A cysteine on a short helix stands out at this site on Sll5004, a protein from Synechocystis. Together with a nearby valine, leucine and phenylalanine, it forms a nonpolar patch under CDR1, the first binding loop of the starting nanobody.

Target sequence: MNMLGRHSGRNRDKSPSNVELSPQENAQFQRWAEGLVQNPAIMGGETVFPDSRLTVLRVASLVERGESPSVILEDYPYLKPIDLKFAPIYCQCQTCDRAYQPL

Starting nanobody: EVQLVESGGGLVQPGRSLTLSCAASGFQFSLYPMGWYRQAPGKQRELVALIGLSKQQYADSVKGRFTISRDNAKNSIYLQMNSLRPEDTALYYCAKDKNIFRDGFDSADAYWGQGTQVTVSS

Modelled complex:
Amino acid sequence: MNMLGRHSGRNRDKSPSNVELSPQENAQFQRWAEGLVQNPAIMGGETVFPDSRLTVLRVASLVERGESPSVILEDYPYLKPIDLKFAPIYCQCQTCDRAYQPL
Amino acid sequence: EVQLVESGGGLVQPGRSLTLSCAASGFQFSLYPMGWYRQAPGKQRELVALIGLSKQQYADSVKGRFTISRDNAKNSIYLQMNSLRPEDTALYYCAKDKNIFRDGFDSADAYWGQGTQVTVSS
């Protein structure tokens, strides 16, 4: 178990994976997330951007691997900079990597 | 530090109701799914109910009888338990994190409360 944590450029016990959004950012995130789609007929129910088969997990993965934002937006012209900001946060805090199960 | 504190358990007769509460601290509550699990003596911990940003899910054994809710202003979730049965007797745990949908393996304390006992008995 990797209990030590990695602290890039830090020497205190601080969790760099904890998400903190300002109240304004949190409100923006909640509204952004409401527009996402979870439909069993699309990508097995994984969370996707509207009118697409592009998963939020795919975009989050590209950002987390360090792909250039300009390259990502070129490859997926219907995405906006805010999608690149929030996709990684969504997958860190919410379930974006499994099939949709509606109830 | 993540802390989850359950309350509201007790001894009740079959057919009665209870409301469980969980007060959360140490993280930005509104961003995370929350849930209730339960464990009867000698049995595996099992999912009872989950609540995400807007969606709720329930175990088949409690559907229609239990209702999960959350209050982001109070950093709390609740479990309204109606029409209680002896088989609902268990230690009920509040849980935090997206991983609660996968497997509720009991790690010492980072994402679990102490539990609150519910006993349904004549």

Every structure and binding outcome here is computed, and none is measured. Substitutions are always in the binder, and each candidate is compared with the parent sequence, the best design so far.

## Candidate 1

Together, p.Gln28Leu, p.Leu31Gly and p.Tyr32Arg in CDR1 and p.Phe101His in CDR3 are predicted to weaken binding greatly. In the parent sequence, Leu31 rests against target Val19, Leu21, Phe29 and Cys93, and Tyr32 also meets that cysteine. Glycine and arginine plausibly cover this nonpolar patch poorly, although no reliable pose emerges to show it.

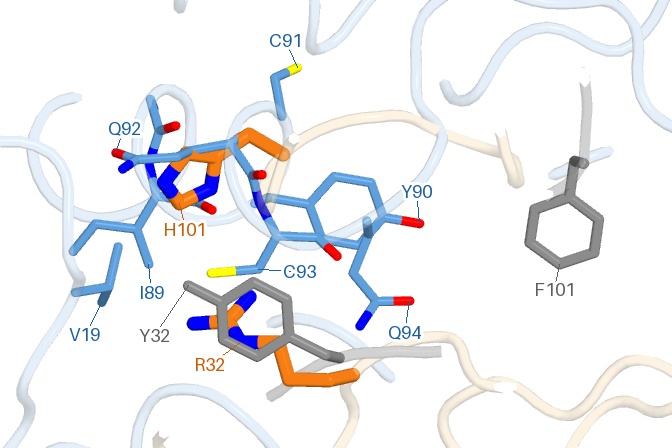
p.Phe101His and p.Tyr32Arg overlaid on the parent pose near target Val19 and Cys93, with old side chains gray, new ones orange and target residues blue. Only one of the repeated predictions is pictured each time, with dashes for its possible hydrogen bonds; only those that persist from model to model count as bonds in the text.

## Candidate 2

The set p.Gln28Asn, p.Leu31Ile and p.Gly104Thr is predicted to destabilize the complex. Binder Gln28 originally hydrogen-bonds to the backbone of target Leu21, while Gly104 in CDR3 has no steady partner. Asparagine has less reach and isoleucine branches closer to the backbone, but the new placement is too uncertain to reveal a cause.

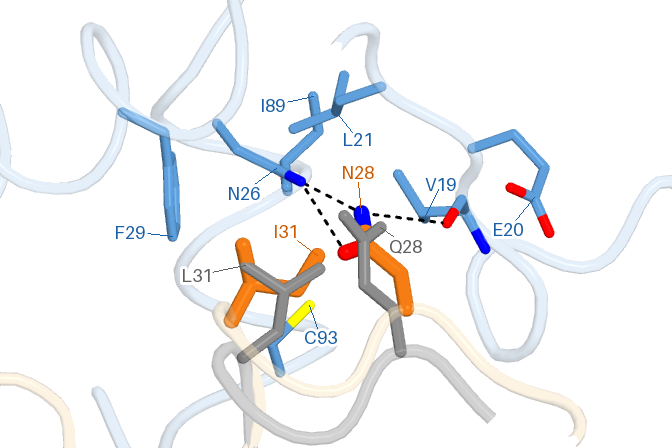
p.Leu31Ile and p.Gln28Asn beside target Val19, Leu21 and Phe29.

## Candidate 3

With p.Gln28Tyr, p.Tyr32Arg and p.Lys98His, binding is predicted to weaken sharply. The parent's Lys98, in CDR3, hydrogen-bonds to the backbone of target Cys91 and lies along Cys93 and Gln94. Histidine may not span that distance, and both CDR1 changes also replace contacting residues. The new contacts cannot be assigned.

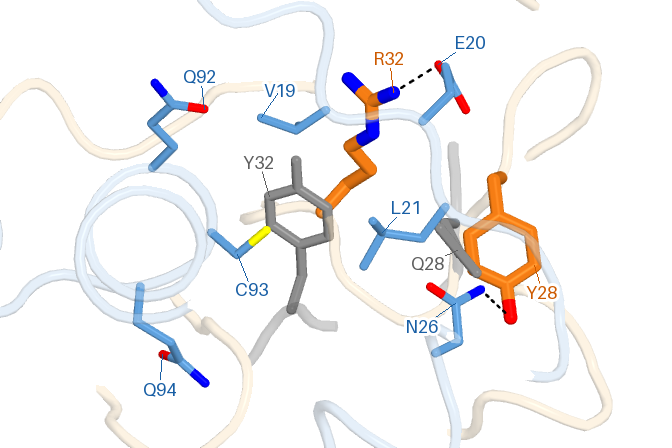
p.Gln28Tyr and p.Tyr32Arg near target Leu21 and Cys93.

## Candidate 4

Pairing p.Leu31Ile with p.Asn99Gly is predicted to weaken binding. Binder Leu31 occupies the nonpolar patch, whereas Asn99 makes no lasting contact. Altered packing or a looser CDR3 could be responsible, and there is no dependable structure to distinguish them.

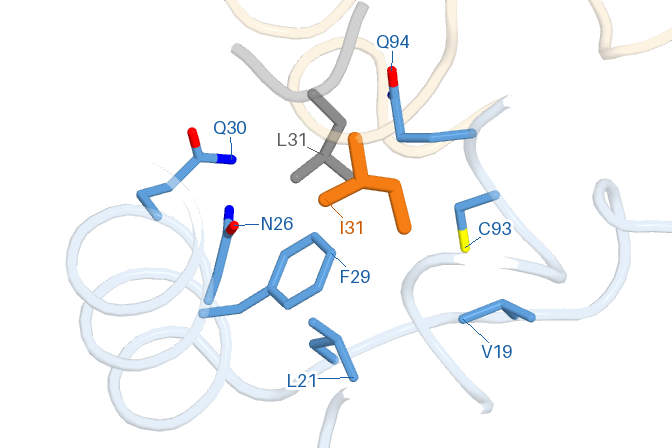
p.Leu31Ile among target Val19, Leu21, Phe29 and Cys93.

## Candidate 5

Here p.Tyr32Gly and p.Arg102Trp are predicted to destabilize the complex severely. Binder Arg102 sits against target Arg98, so replacing it might relieve charge repulsion. Any such benefit may be outweighed by tryptophan's bulk or by losing the tyrosine ring on target Cys93. The resulting arrangement is unresolved.

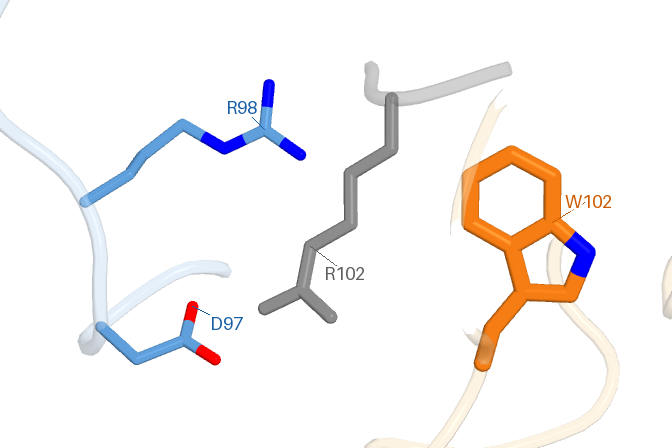
p.Arg102Trp overlaid on the parent pose beside target Asp97 and Arg98.

## Candidate 6

In CDR2, p.Ser54Lys and p.Gln57Glu are predicted to leave binding about the same. Previously unengaged, position 54 gains a salt bridge to target Glu34. Position 57 trades a hydrogen bond to the backbone of target Gln101 for packing against Tyr100, while keeping Leu103. Gains and losses may cancel, and the starting design remains the parent sequence.

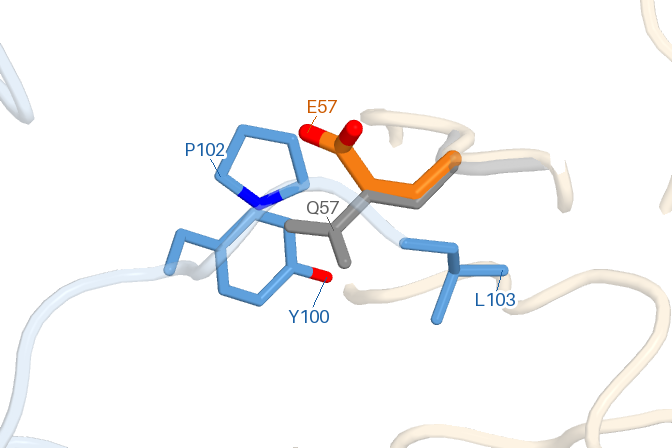
p.Gln57Glu near target Tyr100 and Leu103, with the old binder overlaid on the new pose.

## Candidate 7

Introducing p.Leu31Lys and p.Gln57Met is predicted to weaken binding greatly. Lysine would bring a charge into the nonpolar patch, and methionine cannot reproduce glutamine's hydrogen bond to target Gln101. Both explanations are inferences, since the binder finds no convincing placement.

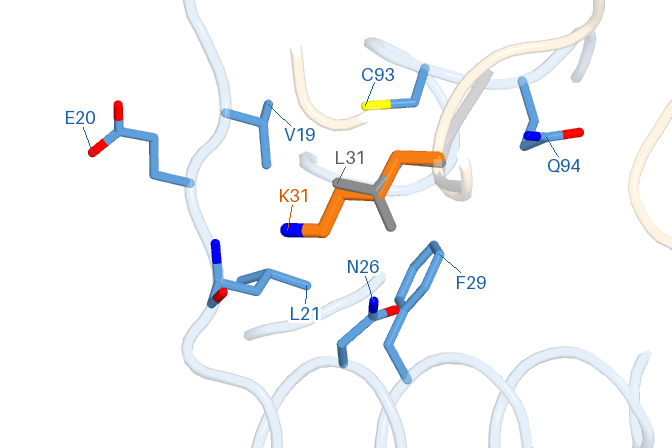
p.Leu31Lys overlaid on the parent pose among target Val19, Leu21 and Phe29.

## Candidate 8

The combination of p.Leu31Ile, p.Pro33Ala, p.Gly52Arg and p.Leu53Ile is predicted to strengthen binding greatly. Binder Ile31 keeps leucine's contacts as the pose shifts. Binder Ala33 has the amide hydrogen that proline lacks, and its backbone now hydrogen-bonds to that of target Cys93.

In CDR2, Arg52 reaches target Gln38 and hydrogen-bonds to Thr95, where glycine had no steady contact. Binder Ile53 keeps target Gln94 and adds the helical residues Phe29, Gln30 and Ala33. No single substitution can take the credit, and all four enter the parent sequence.

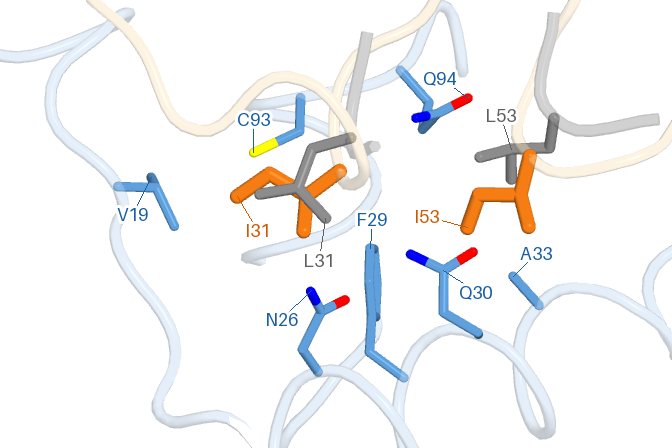
p.Leu31Ile and p.Leu53Ile against target Phe29, Gln30, Ala33 and Gln94.

## Candidate 9

Applied to this new parent, p.Ile31Ser, p.Arg52Leu, p.Lys96Ser and p.Asp106Asn are predicted to destabilize the complex severely. No trustworthy pose results. Serine is probably too small and polar for the patch, and leucine cannot supply arginine's hydrogen bonds to target Thr95. The two replaced CDR3 residues have little or no contact to lose.

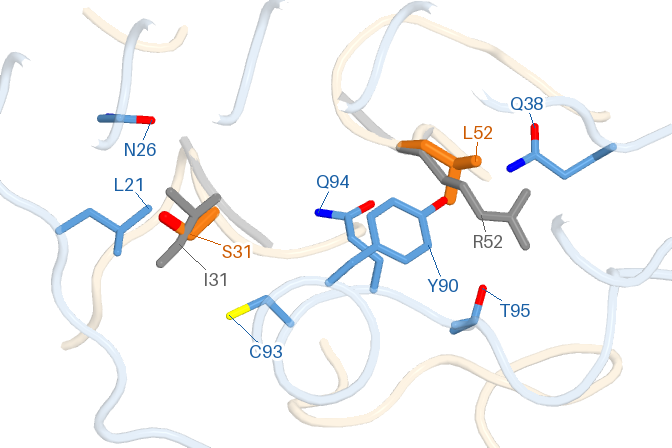
p.Ile31Ser and p.Arg52Leu overlaid on the parent pose near target Leu21, Gln38 and Thr95.

## Candidate 10

After p.Tyr32Asn, p.Ser54Asn, p.Gln57Phe and p.Ser107Leu, predicted stability is essentially unchanged. Binder Asn32 still meets target Cys93 but loses tyrosine's hydrogen bonds to the Ser17 and Val19 backbone. In possible compensation, Asn54 bonds to target Gln38 and Tyr90, and Phe57 adds target Gln101. Binder Leu107 stays free. None is retained.

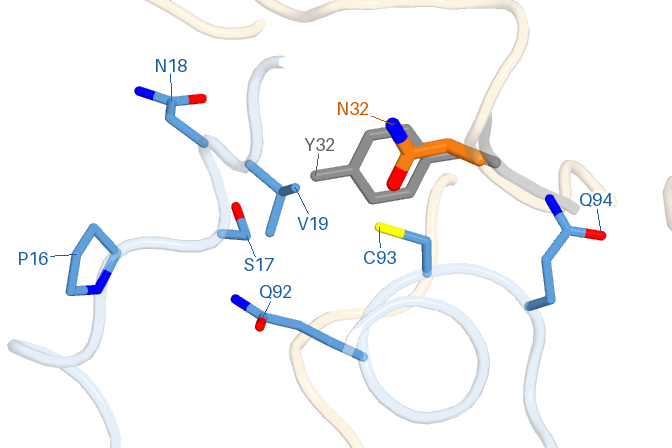
p.Tyr32Asn near target Ser17, Val19 and Cys93.

## Candidate 11

Combining p.Arg52Lys, p.Ile53Arg, p.Phe101Met and p.Asp106Gly is predicted to weaken binding sharply. Lysine keeps arginine's charge but lacks its broad hydrogen-bonding group, while Arg53 would bring charge toward target Phe29. The binder also gives up the ring that rests on target Thr95, Ala99 and Tyr100. With the pose undetermined, any of these could matter.

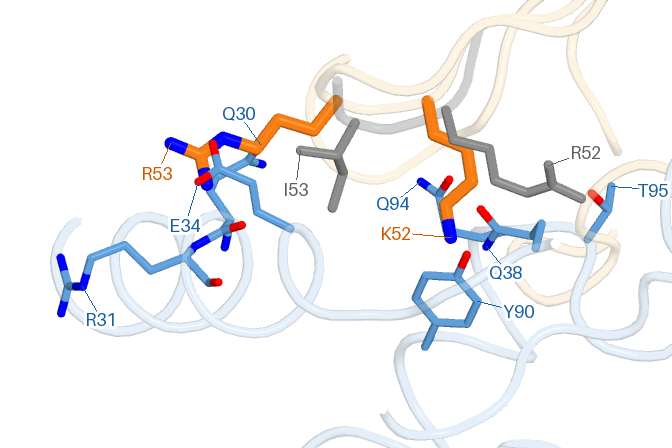
p.Ile53Arg and p.Arg52Lys overlaid on the parent pose near target Gln30, Glu34 and Thr95.

## Candidate 12

With p.Gln28Thr, p.Arg102Leu and p.Asp109Ile, the complex is predicted to be destabilized. Position 28 exchanges its contacts with target Glu20 and Leu21 for a hydrogen bond to the Val19 backbone. Position 109 leaves target Pro16, and position 102 remains unengaged. The lost packing may outweigh the new bond.

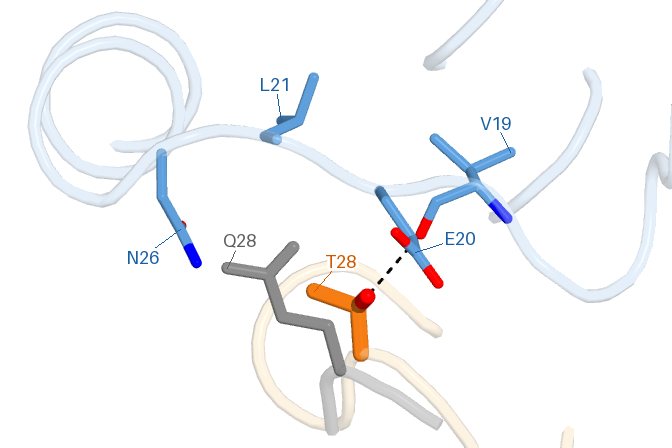
p.Gln28Thr beside target Val19, Glu20 and Leu21.

## Candidate 13

The CDR3 substitutions p.Lys98Gln and p.Ser107Glu are predicted to weaken binding greatly. In the parent sequence these positions only graze target Thr95 and Ser8, respectively, and the candidate has no reliable pose. The contacts do not explain so large an effect.

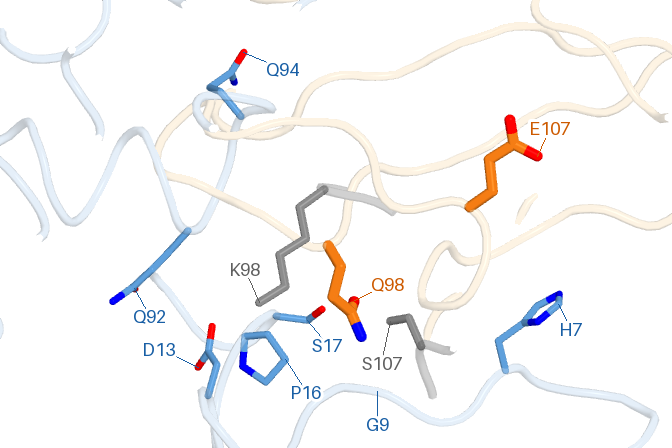
p.Lys98Gln and p.Ser107Glu overlaid on the parent pose near target Asp13, Ser17 and Gln92.

## Candidate 14

Also in CDR3, p.Asp103Gly and p.Ser107Ala are predicted to make little difference to binding. Position 103 begins to brush target Tyr100, while position 107 loses its faint contact with target Ser8. Both appear peripheral, and the parent sequence stands.

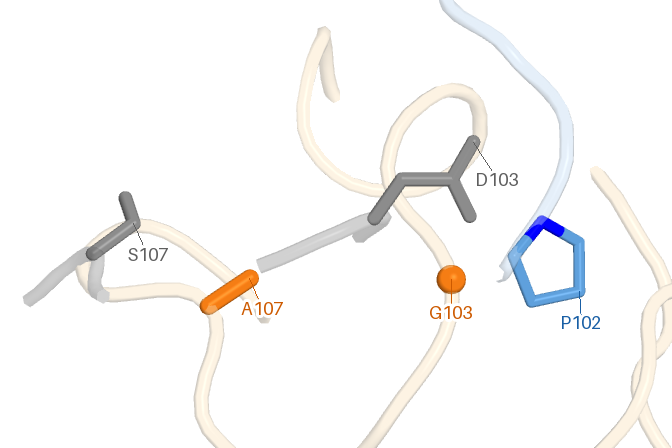
p.Ser107Ala and p.Asp103Gly with target Pro102, the old binder overlaid on the new pose.

## Candidate 15

Joining p.Gln28Asn to p.Asp103Gly is predicted to stabilize the complex. Position 28 leaves target Glu20 and Leu21 and hydrogen-bonds to Asn26, to the Val19 backbone and, through its own backbone, to Asn18. Binder Phe27 also gains target Asn18, although Ile53 loses some packing.

Binder Gly103 has no steady partner, so the asparagine network is the likelier explanation, though it is not tested alone. Its presence in candidate 2 suggests that context matters. Both substitutions are carried forward.

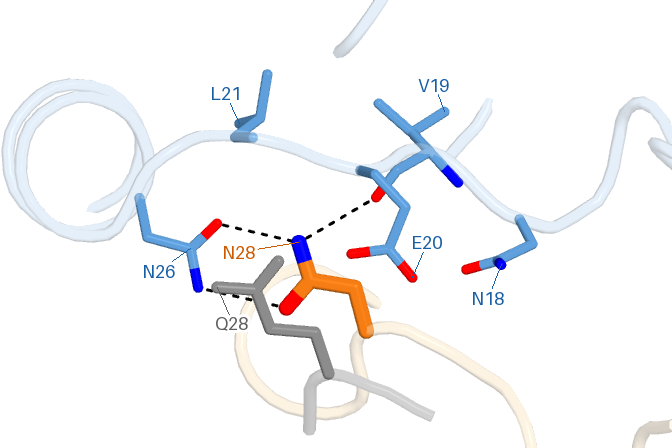
p.Gln28Asn beside target Asn18, Val19 and Asn26.

## Candidate 16

The group p.Ile53His, p.Ala59Asn, p.Arg102Val and p.Ser107Leu is predicted to destabilize the complex greatly. Of the residues replaced, only Ile53 is substantially engaged, against target Gln30, Glu34 and Gln94. A polar ring may fit poorly there, but no dependable model confirms this.

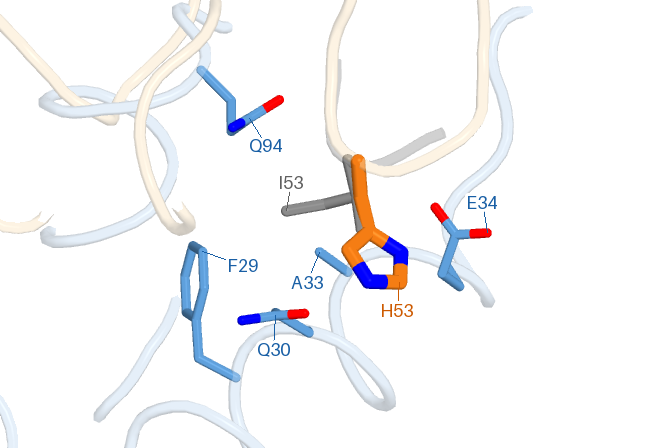
p.Ile53His overlaid on the parent pose among target Gln30, Glu34 and Gln94.

## Candidate 17

Adding p.Ser107Glu and p.Ala108Glu to CDR3 is predicted to weaken binding. These formerly free positions now skim target Ser8, Gly9 and Arg12 without forming a salt bridge. As the pose shifts, binder Ser54 loses its hydrogen bond to target Glu34, so the cost may be indirect.

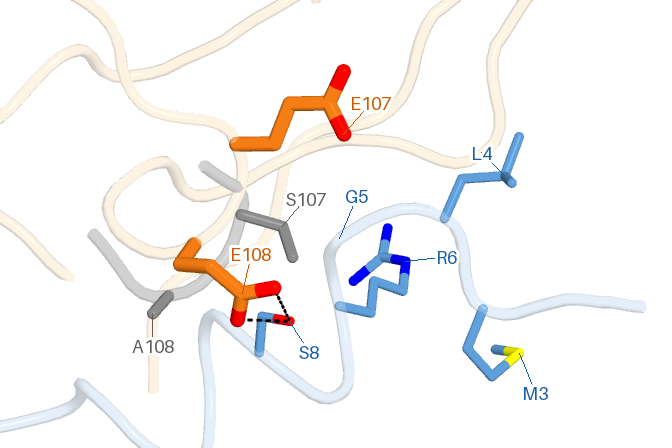
p.Ala108Glu and p.Ser107Glu near target Arg6 and Ser8.

## Candidate 18

Within CDR1, p.Phe27Tyr and p.Ile31Val are predicted to destabilize the complex. Valine, one carbon smaller, keeps target Phe29 and Cys93 but no longer reaches Val19 and Leu21. Binder Tyr27 only brushes target Asn18, where phenylalanine packed. Both changes plausibly loosen the loop's fit.

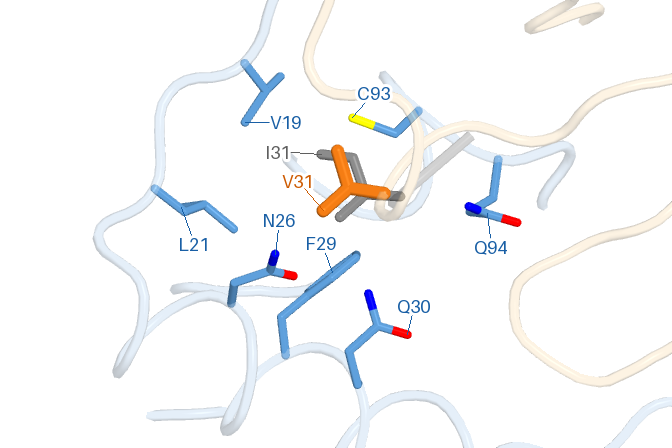
p.Ile31Val among target Val19, Leu21, Phe29 and Cys93.

## Candidate 19

With p.Gln57Glu, p.Asn99Gly and p.Ile100Lys, binding is predicted to strengthen. Position 57 moves from target Leu103 to Tyr100 and Arg98, forming a salt bridge with the arginine. Binder positions 99 and 100, previously free, make only glancing contact around target Gln92. Charge pairing may contribute, although Glu57 forms no such bridge in candidate 6, so it probably depends on the pose. All three substitutions are kept.

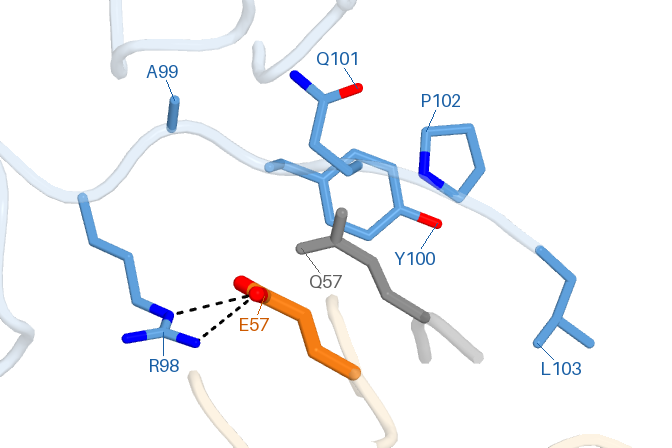
p.Gln57Glu beside target Arg98, Tyr100 and Leu103.

## What the predictions favor

Candidate 19 is the best design overall and is predicted to bind far more strongly than the starting nanobody. It carries p.Gln28Asn, p.Leu31Ile, p.Pro33Ala, p.Gly52Arg, p.Leu53Ile, p.Gln57Glu, p.Asn99Gly, p.Ile100Lys and p.Asp103Gly.

Final sequence: EVQLVESGGGLVQPGRSLTLSCAASGFNFSIYAMGWYRQAPGKQRELVALIRISKQEYADSVKGRFTISRDNAKNSIYLQMNSLRPEDTALYYCAKDKGKFRGGFDSADAYWGQGTQVTVSS

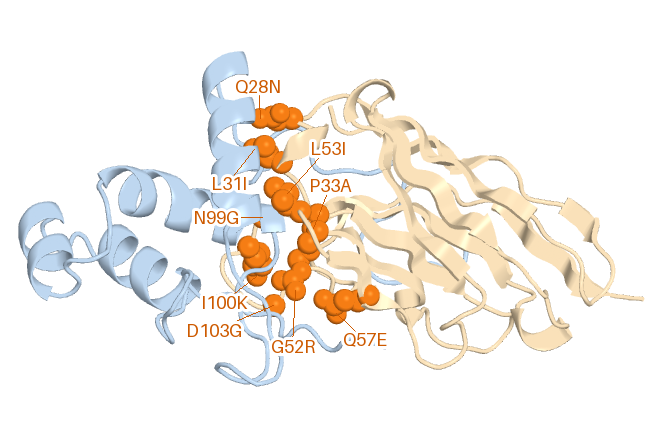
The whole final complex, with the target pale blue, the binder pale orange and side chains that differ from the start as orange spheres.

In CDR1, the predictions favor an aliphatic side chain at position 31 large enough to cover target Val19, Leu21, Phe29 and Cys93. Hydrogen bonds to the target backbone surround it, from a short amide at 28, tyrosine at 32 and the backbone of alanine at 33.

In CDR2, they favor arginine at 52 to reach target Thr95, a branched nonpolar residue at 53 between target Phe29 and Gln94, and an acid at 57 when it can meet target Arg98. In CDR3, the aromatic Phe101 ends up against target Leu57, Ala60, Glu64 and Cys91.

Because the substitutions come in groups, the warnings are tentative. The predictions disfavor small or charged residues at binder position 31, glycine or arginine at 32, leucine or lysine at 52, arginine or histidine at 53, replacement of Lys98, and added acids at 107 and 108.